A nanobody against a rhodanese domain, swap by swap

A histidine on a short strand, flanked by a helix and a lysine-bearing loop, marks the site studied here. It belongs to a rhodanese domain-containing protein from Bacillota. Every structure and binding effect below is inferred by computation, not observed in an experiment.

Target: MNTISIYELKKISSPIIIDIRDNYSYSISHVKNAINIPYYNLLNNYSHYLNKNKRYYLYCEEGKQSLEISKRLNAFGYDTLSITGGFISFK

Starting nanobody: QVQLVETGGGLVQAGGSLRLSCAASGRTSSIYSMAWFRQAPGTEREFVALIAGDGFINYADSVKGRFVISRDNDKNMAYLQMNSLKSEDTAIYYCGAQDESNDVVTVNAEDVDYWGQGTQVTVSS

The predicted pose of the binder on its target:
């Protein structure tokens, strides 16, 4: 399973949430406590940002790009889930 | 409910400095973010600076490097240090706050839950 709904996410204590949108979008509005790691930075440097012993919850604007990168990262042995519907679904 | 009261406005010469204060009272433990907005005559209320509970700080491009937002949670205060003031900084400055119940942090005025009544800042040339 590579996805999680917002409903299910809210049941998790202190989830590590990553906003993969650009810095400008993050600065305007972002999910509380989310860390901003833009898509290309994460794709090109994931071993710098991520620990294989931790679970990460990723979101983009609508959920498509975060699902794509989540599948790629998990193929490399990371533990990631894409938030269904992306940032738009939190509004 | 939360009440916000701004102080520190006034008349200042261009190049000068002012420090605005925003005192919060009421259910202050429910405040997640505090922000400053401003409104000049004939314009819409515009974002100036935000400080959020997750440590996020943001500034409008027009004030970056000149204004500094800070917060004292023990005193339920937010501050805006305004340096190198320009005539275009003349406006009514409003303190705003977002409630903890919001899922997102935002600079959009329509998502502010609580507003102060504002304090006038006038920058003379």
């Amino acid at each position: 399973m590579n996805t999680i709904s917002i409903y299910e996410l809210k049941k998790i204590s202190s989830p590590i949430i990553i906003d993969i949108r650009d810095n400008y979008s993050y600065s305007i509005s972002h999910v509380k406590n989310a860390i901003n790691i833009p898509y290309y930075n994460l794709l090109n440097n994931y071993s710098h940002y991520l620990n294989k012993n931790k679970r990460y919850y990723l979101y983009c604007e609508e959920g498509k790009q975060s699902l794509e990168i989540s599948k790629r990262l998990n193929a490399f042995g990371y533990d990631t889930l894409s938030i269904t519907g992306g940032f738009i679904s939190f509004k | 409910q939360v009440q916000l009261v701004e102080t520190g406005g006034g008349l200042v010469q261009a190049g000068g400095s002012l420090r605005l204060s925003c005192a919060a009272s009421g259910r202050t433990s429910s405040i997640y973010s505090m922000a400053w907005f401003r409104q000049a005559p004939g314009t819409e209320r515009e974002f100036v600076a935000l400080i959020a509970g997750d440590g996020f700080i943001n500034y409008a491009d027009s004030v970056k490097g000149r204004f500094v937002i800070s917060r004292d949670n023990d005193k339920n205060m937010a501050y805006l240090q305004m340096n190198s003031l320009k005539s275009e900084d003349t406006a009514i400055y409003y303190c705003g706050a977002q409630d903890e119940s919001n899922d997102v942090v935002t600079v959009n005025a329509e998502d502010v839950d609580y507003w102060g009544q504002g304090t006038q800042v006038t920058v003379s040339s």

Numbering is sequential along each chain. The nanobody's CDR3 runs along target residues Ile28 to Lys32, pairing backbone to backbone, while CDR2 meets the target's Tyr26, Ser27, His30 and Asn33. Each trial makes swaps in the incumbent, the best nanobody so far, and is judged against it.

What does D54H/D103Y do to the starting design?

Prediction: a loss. In CDR3, tyrosine at 103 lies against the target's Lys10, Val31 and Phe90 but gives up aspartate's salt bridge to Lys10. In CDR2, histidine at 54 still hydrogen-bonds to target His30, though no longer to the Asn33 backbone. The added bulk apparently does not repay these polar bonds.

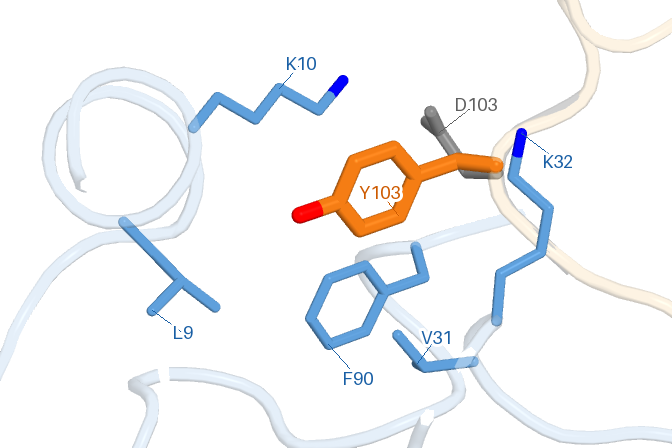
D103Y near target Lys10, Val31 and Phe90, with the old side chain gray, the new one orange and target residues blue. In every panel, a dashed line is a polar contact in that particular model; the description keeps to bonds found in a majority of the models.

How does D54K/V107A fare?

Prediction: a large loss. Lysine at 54 touches target Asn33 but makes none of aspartate's hydrogen bonds. Alanine at 107 keeps the backbone bond to target Ile28 while losing valine's hydrophobic contact with it. Either could be costly.

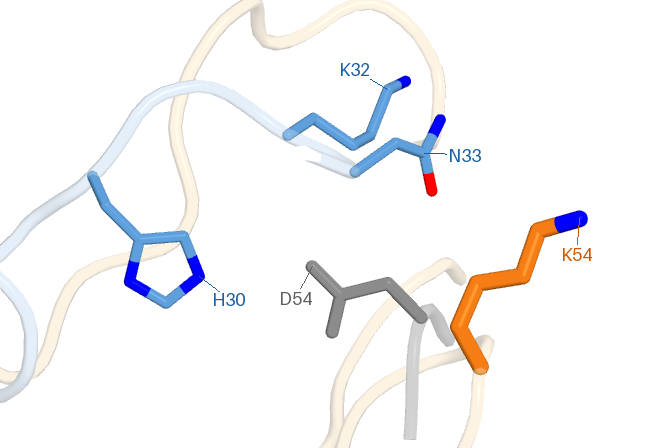
D54K beside target His30, Lys32 and Asn33.

What comes of S101N/T106S?

Prediction: a gain, and this pair enters the incumbent. Asparagine at 101 brushes target Lys32, where serine had no steady contact. Serine at 106 only grazes target Ile28 and Ser29, surrendering threonine's hydrogen bond to the Ile28 backbone. These contacts do not explain the improvement.

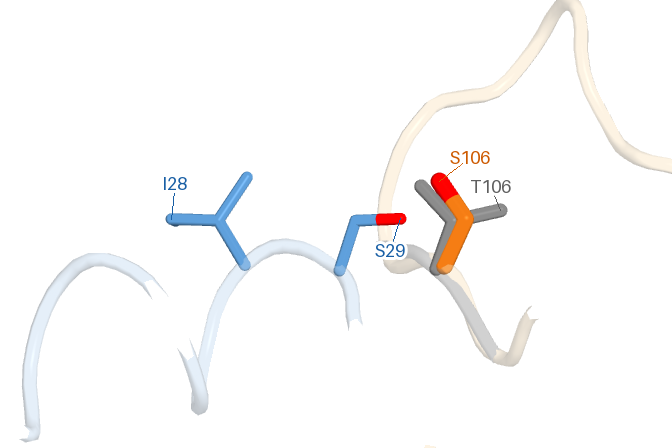
T106S beside target Ile28 and Ser29.

What about F56N/N58L, both in CDR2?

Prediction: the result is a loss. The phenylalanine ring rested on the target's Tyr26, Ser27 and His30, whereas the smaller asparagine hardly reaches Tyr26 and His30. Leucine at 58 touches target Ser27 but cannot hydrogen-bond to its backbone as asparagine did.

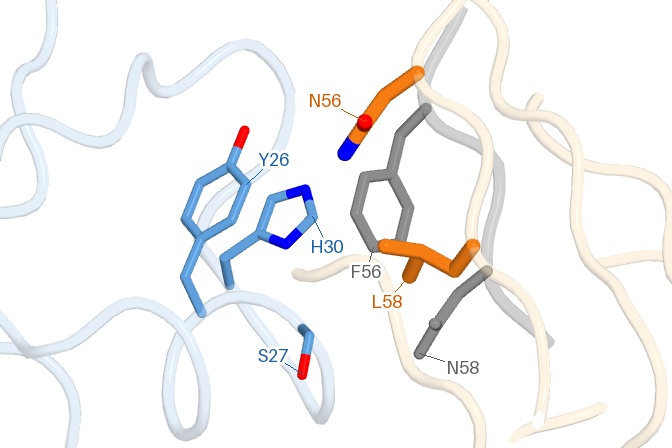
F56N/N58L with target Tyr26, Ser27 and His30.

How does V104F/S106T compare?

Prediction: it brings a large loss. Valine at 104 nestled against the target's His30 and Phe87, while phenylalanine skims those and their neighbours without settling. Threonine at 106 restores the starting contacts, so suspicion falls mainly on the rigid ring, which may fit poorly.

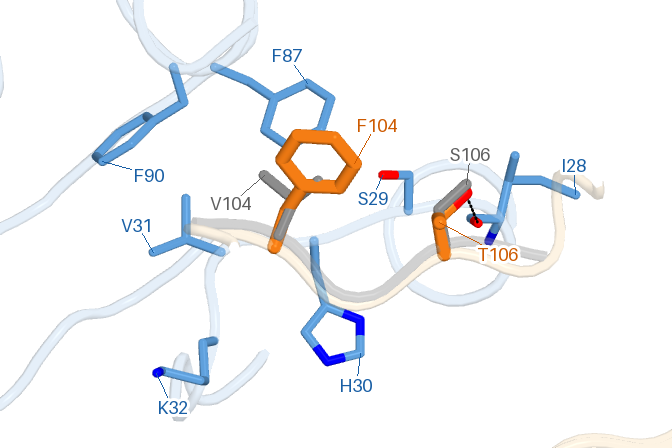
V104F/S106T with target Ile28, Ser29, His30 and Phe87.

What happens with Y32K/V104T?

Prediction: a large loss, with a shifted pose. The nanobody's Tyr32, in CDR1, leaned on the target's Lys32 and hydrogen-bonded to Asn33. Lysine in its place scarcely meets that like-charged partner, suggesting repulsion. Threonine at 104 retains valine's contacts, but elsewhere the backbone of CDR3 loses bonds to target Lys32 and Ser29.

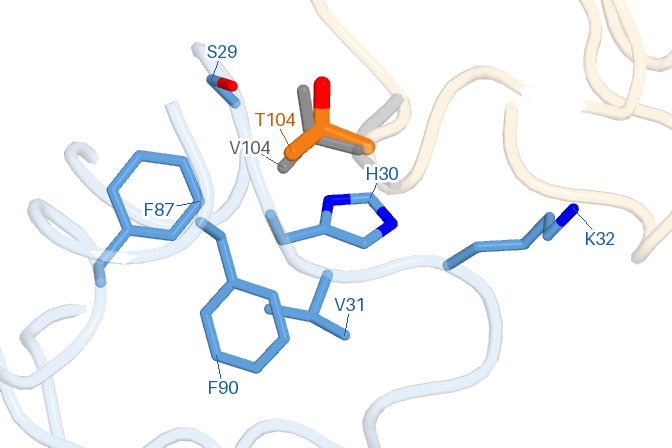
V104T among target His30, Phe87 and Phe90.

And Y32F/S106D?

Prediction: this pair yields a loss. Phenylalanine stays against target Lys32 but, lacking a hydroxyl, drops the bond to Asn33. Aspartate at 106 adds a hydrogen bond to target Ser29 and a salt bridge to Lys91. Stripping water from its charge may cost more than those bonds return.

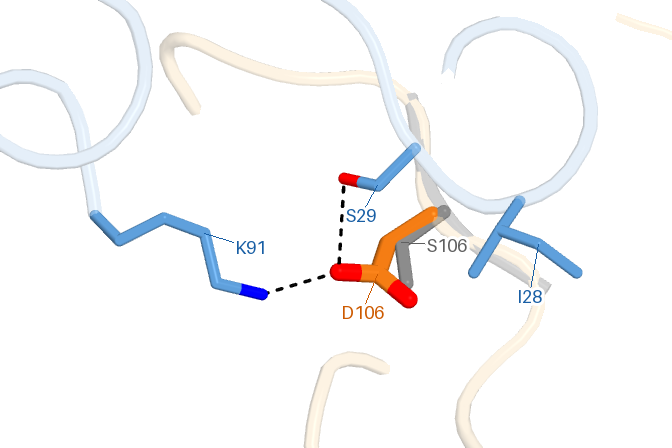
S106D with target Ile28, Ser29 and Lys91.

Where does N58L/V107M land?

Prediction: at a large loss. Leucine again forfeits the hydrogen bond to the backbone of target Ser27. Methionine keeps valine's contacts with target Ile28, though its flexible, unbranched chain may brace the loop less well. The contacts alone hardly account for so large a drop.

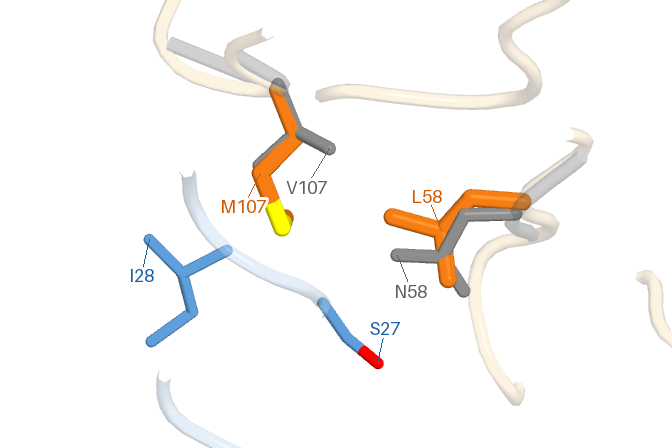
N58L/V107M beside target Ser27 and Ile28.

What is the effect of Y32D/D103S?

Prediction: essentially no change, so the incumbent stays. Aspartate at nanobody position 32 still touches target Lys32 but loses the bond to Asn33. Serine at 103 trades the salt bridge with target Lys10 for contact with Phe90. A new bridge from the nanobody's Asp111 to target Lys91 may compensate.

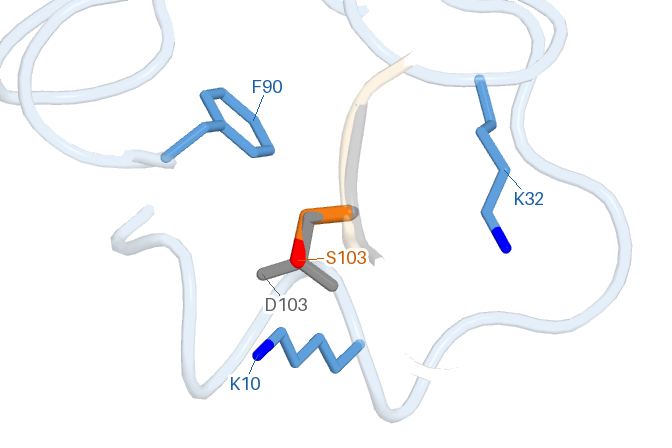
D103S with target Lys10, Lys32 and Phe90.

What of Y32D/D103E?

Prediction: a draw, and neither swap is kept. Glutamate preserves both the salt bridge to target Lys10 and the backbone bond to Lys32, so a longer acid seems acceptable. The aspartate in CDR1 makes only glancing contact with target Lys32.

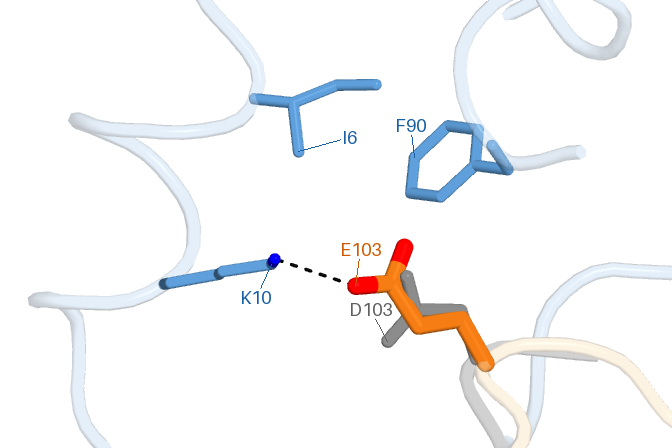
D103E near target Ile6, Lys10 and Phe90.

What follows from F56Y/V104K?

Prediction: a gain, making this the incumbent. Tyrosine at 56 keeps a ring against the target's Tyr26 and His30. Lysine at 104 retains contact with target His30 and Phe87, extends to Phe90 and Lys91, and hydrogen-bonds to the Phe90 backbone. The nanobody's Asp103 also gains bonds to the Lys91 backbone. Lysine's greasy stem and polar tip plausibly suit this spot, though the tyrosine may contribute.

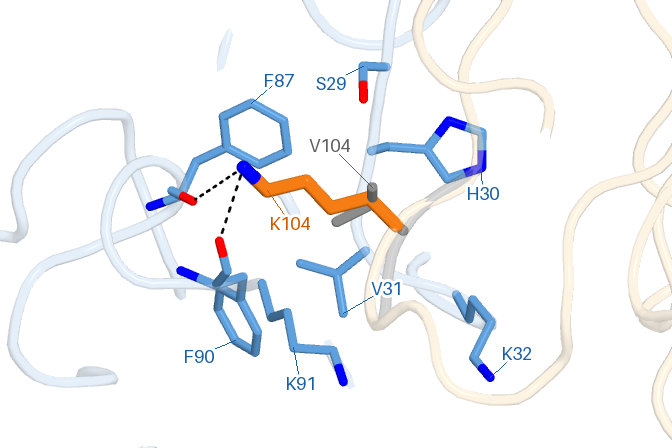
V104K among target His30, Phe87, Phe90 and Lys91.

How does Y56W/S106D turn out?

Prediction: a large loss, and the complex cannot be modelled with confidence. Tryptophan may be too big for tyrosine's place by target Tyr26 and His30, and aspartate at 106 has already featured in a loss. Without a reliable structure, both explanations are guesses.

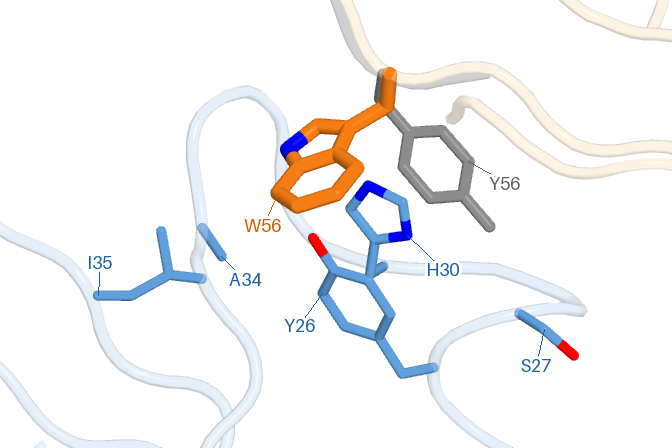
Y56W laid onto the earlier design's pose, near target Tyr26, Ser27 and His30.

What does V107I/N108H bring?

Prediction: no real difference, and the incumbent stands. Isoleucine at 107 reproduces valine's backbone bond and hydrophobic contact with target Ile28. Histidine at 108 sits more firmly on Ile28 than asparagine did, without evident benefit.

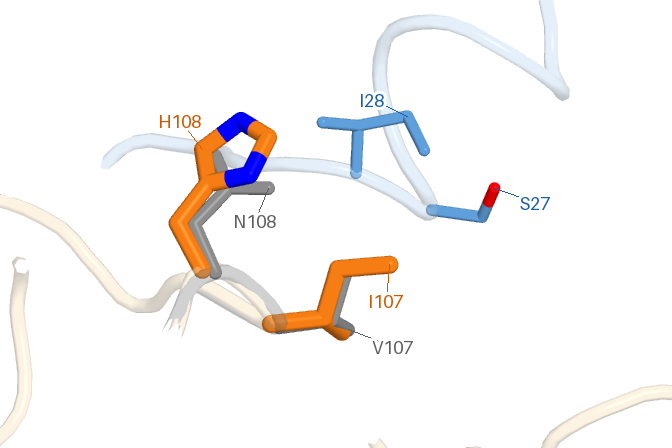
V107I/N108H beside target Ser27 and Ile28.

How about N101W/D103Y?

Prediction: a loss results. Tryptophan only brushes the target's Lys32 and Lys91. Tyrosine at 103 loses the salt bridge to target Lys10 and the bonds to the Lys91 backbone, and the nanobody's Lys104 lets go of His30 and the Phe90 backbone. The bulky rings seem to unsettle the loop.

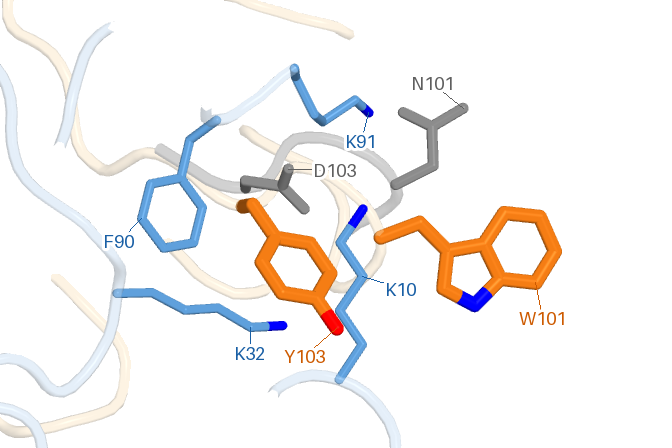
N101W/D103Y with target Lys10, Lys32, Phe90 and Lys91.

What does K104H/S106G do?

Prediction: the loss is large, with no trustworthy pose. Histidine probably lacks lysine's reach to the backbone of target Phe90, and glycine may slacken the loop beside Ile28 and Ser29. Neither idea can be checked against contacts.

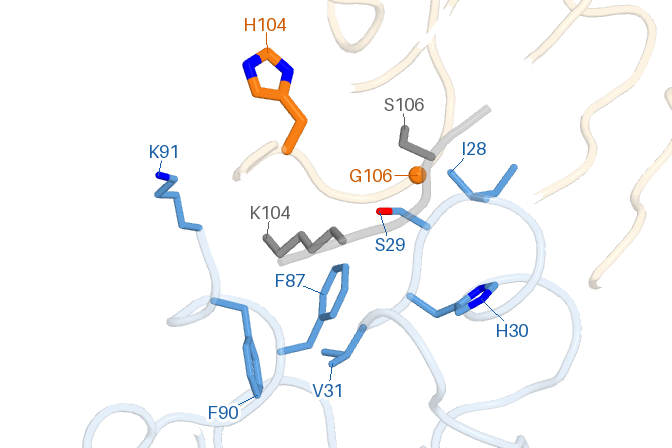
K104H/S106G laid onto the earlier design's pose, near target Ser29, His30, Phe87 and Phe90.

And V107I/N108R?

Prediction: a gain, and both swaps join the incumbent. Isoleucine holds target Ile28 as valine did, and arginine rests on Ile28, which asparagine only grazed. Since V107I/N108H was neutral, arginine makes the difference between those variants. Histidine touched Ile28 too, so contacts do not show why.

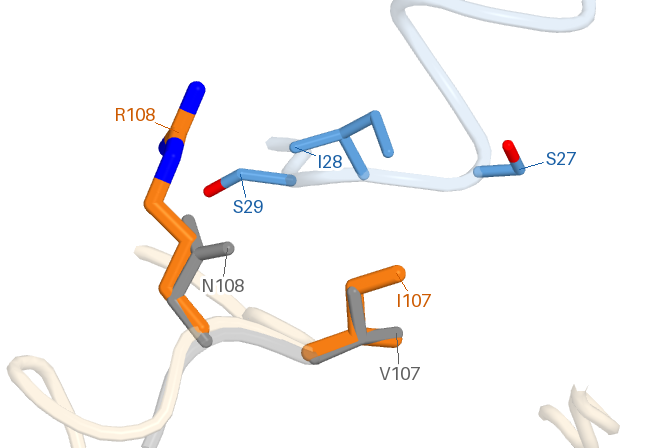
V107I/N108R with target Ser27, Ile28 and Ser29.

What is the outcome of Y32K/D103Q?

Prediction: a large loss. Glutamine keeps aspartate's contacts with the target's Phe90 and Lys91 but, being neutral, loses the salt bridge to Lys10. The new lysine in CDR1 lies against target Lys32, which loses its bond to the backbone of nanobody Asn102. Both swaps make the binder more positive beside target lysines, a likely penalty.

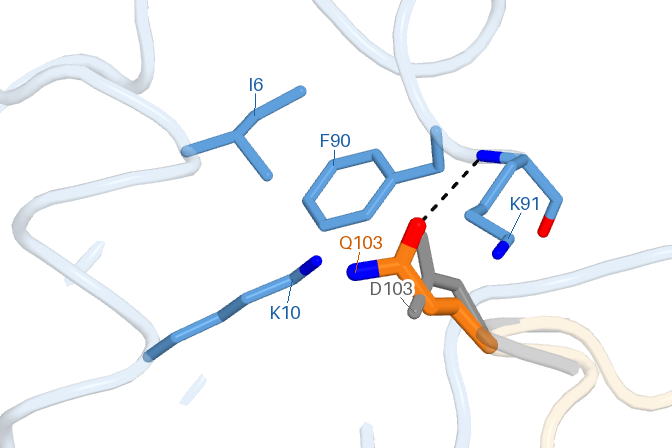
D103Q with target Lys10, Phe90 and Lys91.

How does D54Q/I107V do?

Prediction: it suffers a large loss. Glutamine at 54 loses the hydrogen bond to the backbone of target Asn33, and the nanobody's Tyr56 slips off Tyr26. Valine at 107 keeps the contacts with target Ile28, so the disturbance in CDR2 is the likelier cause.

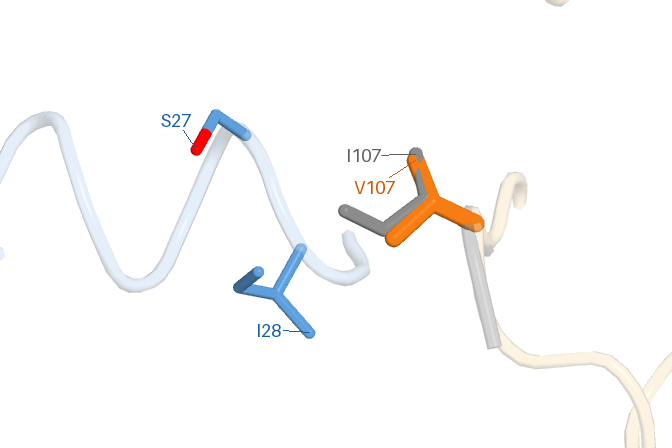
I107V beside target Ser27 and Ile28.

The best design overall is the incumbent from trial 16, carrying F56Y/S101N/V104K/T106S/V107I/N108R. It shows a large predicted gain over the start, and its interface is modelled with confidence.

Final nanobody: QVQLVETGGGLVQAGGSLRLSCAASGRTSSIYSMAWFRQAPGTEREFVALIAGDGYINYADSVKGRFVISRDNDKNMAYLQMNSLKSEDTAIYYCGAQDENNDKVSIRAEDVDYWGQGTQVTVSS

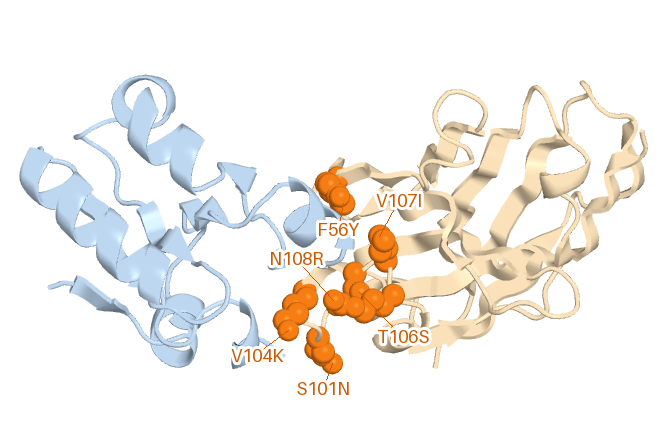
The whole final complex, target pale blue and nanobody pale orange, with side chains that differ from the start as orange spheres.

What does this target want from a binder? The predictions favor a CDR3 whose backbone bonds along target Ile28 to Lys32. They favor an acid at binder position 103 facing target Lys10, although serine was tolerated in one pairing, and lysine at 104 reaching across Phe87 to Phe90. Serine suits 106, while a branched hydrophobic residue at 107 and arginine at 108 cover target Ile28. In CDR2 they favor Asp54 and Asn58 for bonds to the target's backbone, and tyrosine or phenylalanine at 56 against Tyr26 and His30.

Swaps always came in pairs, so blame is tentative. Still, the predictions argue against lysine at binder position 32, rings at 103 or 104, aspartate at 106, alanine or methionine at 107, and replacing Asp54 or Asn58.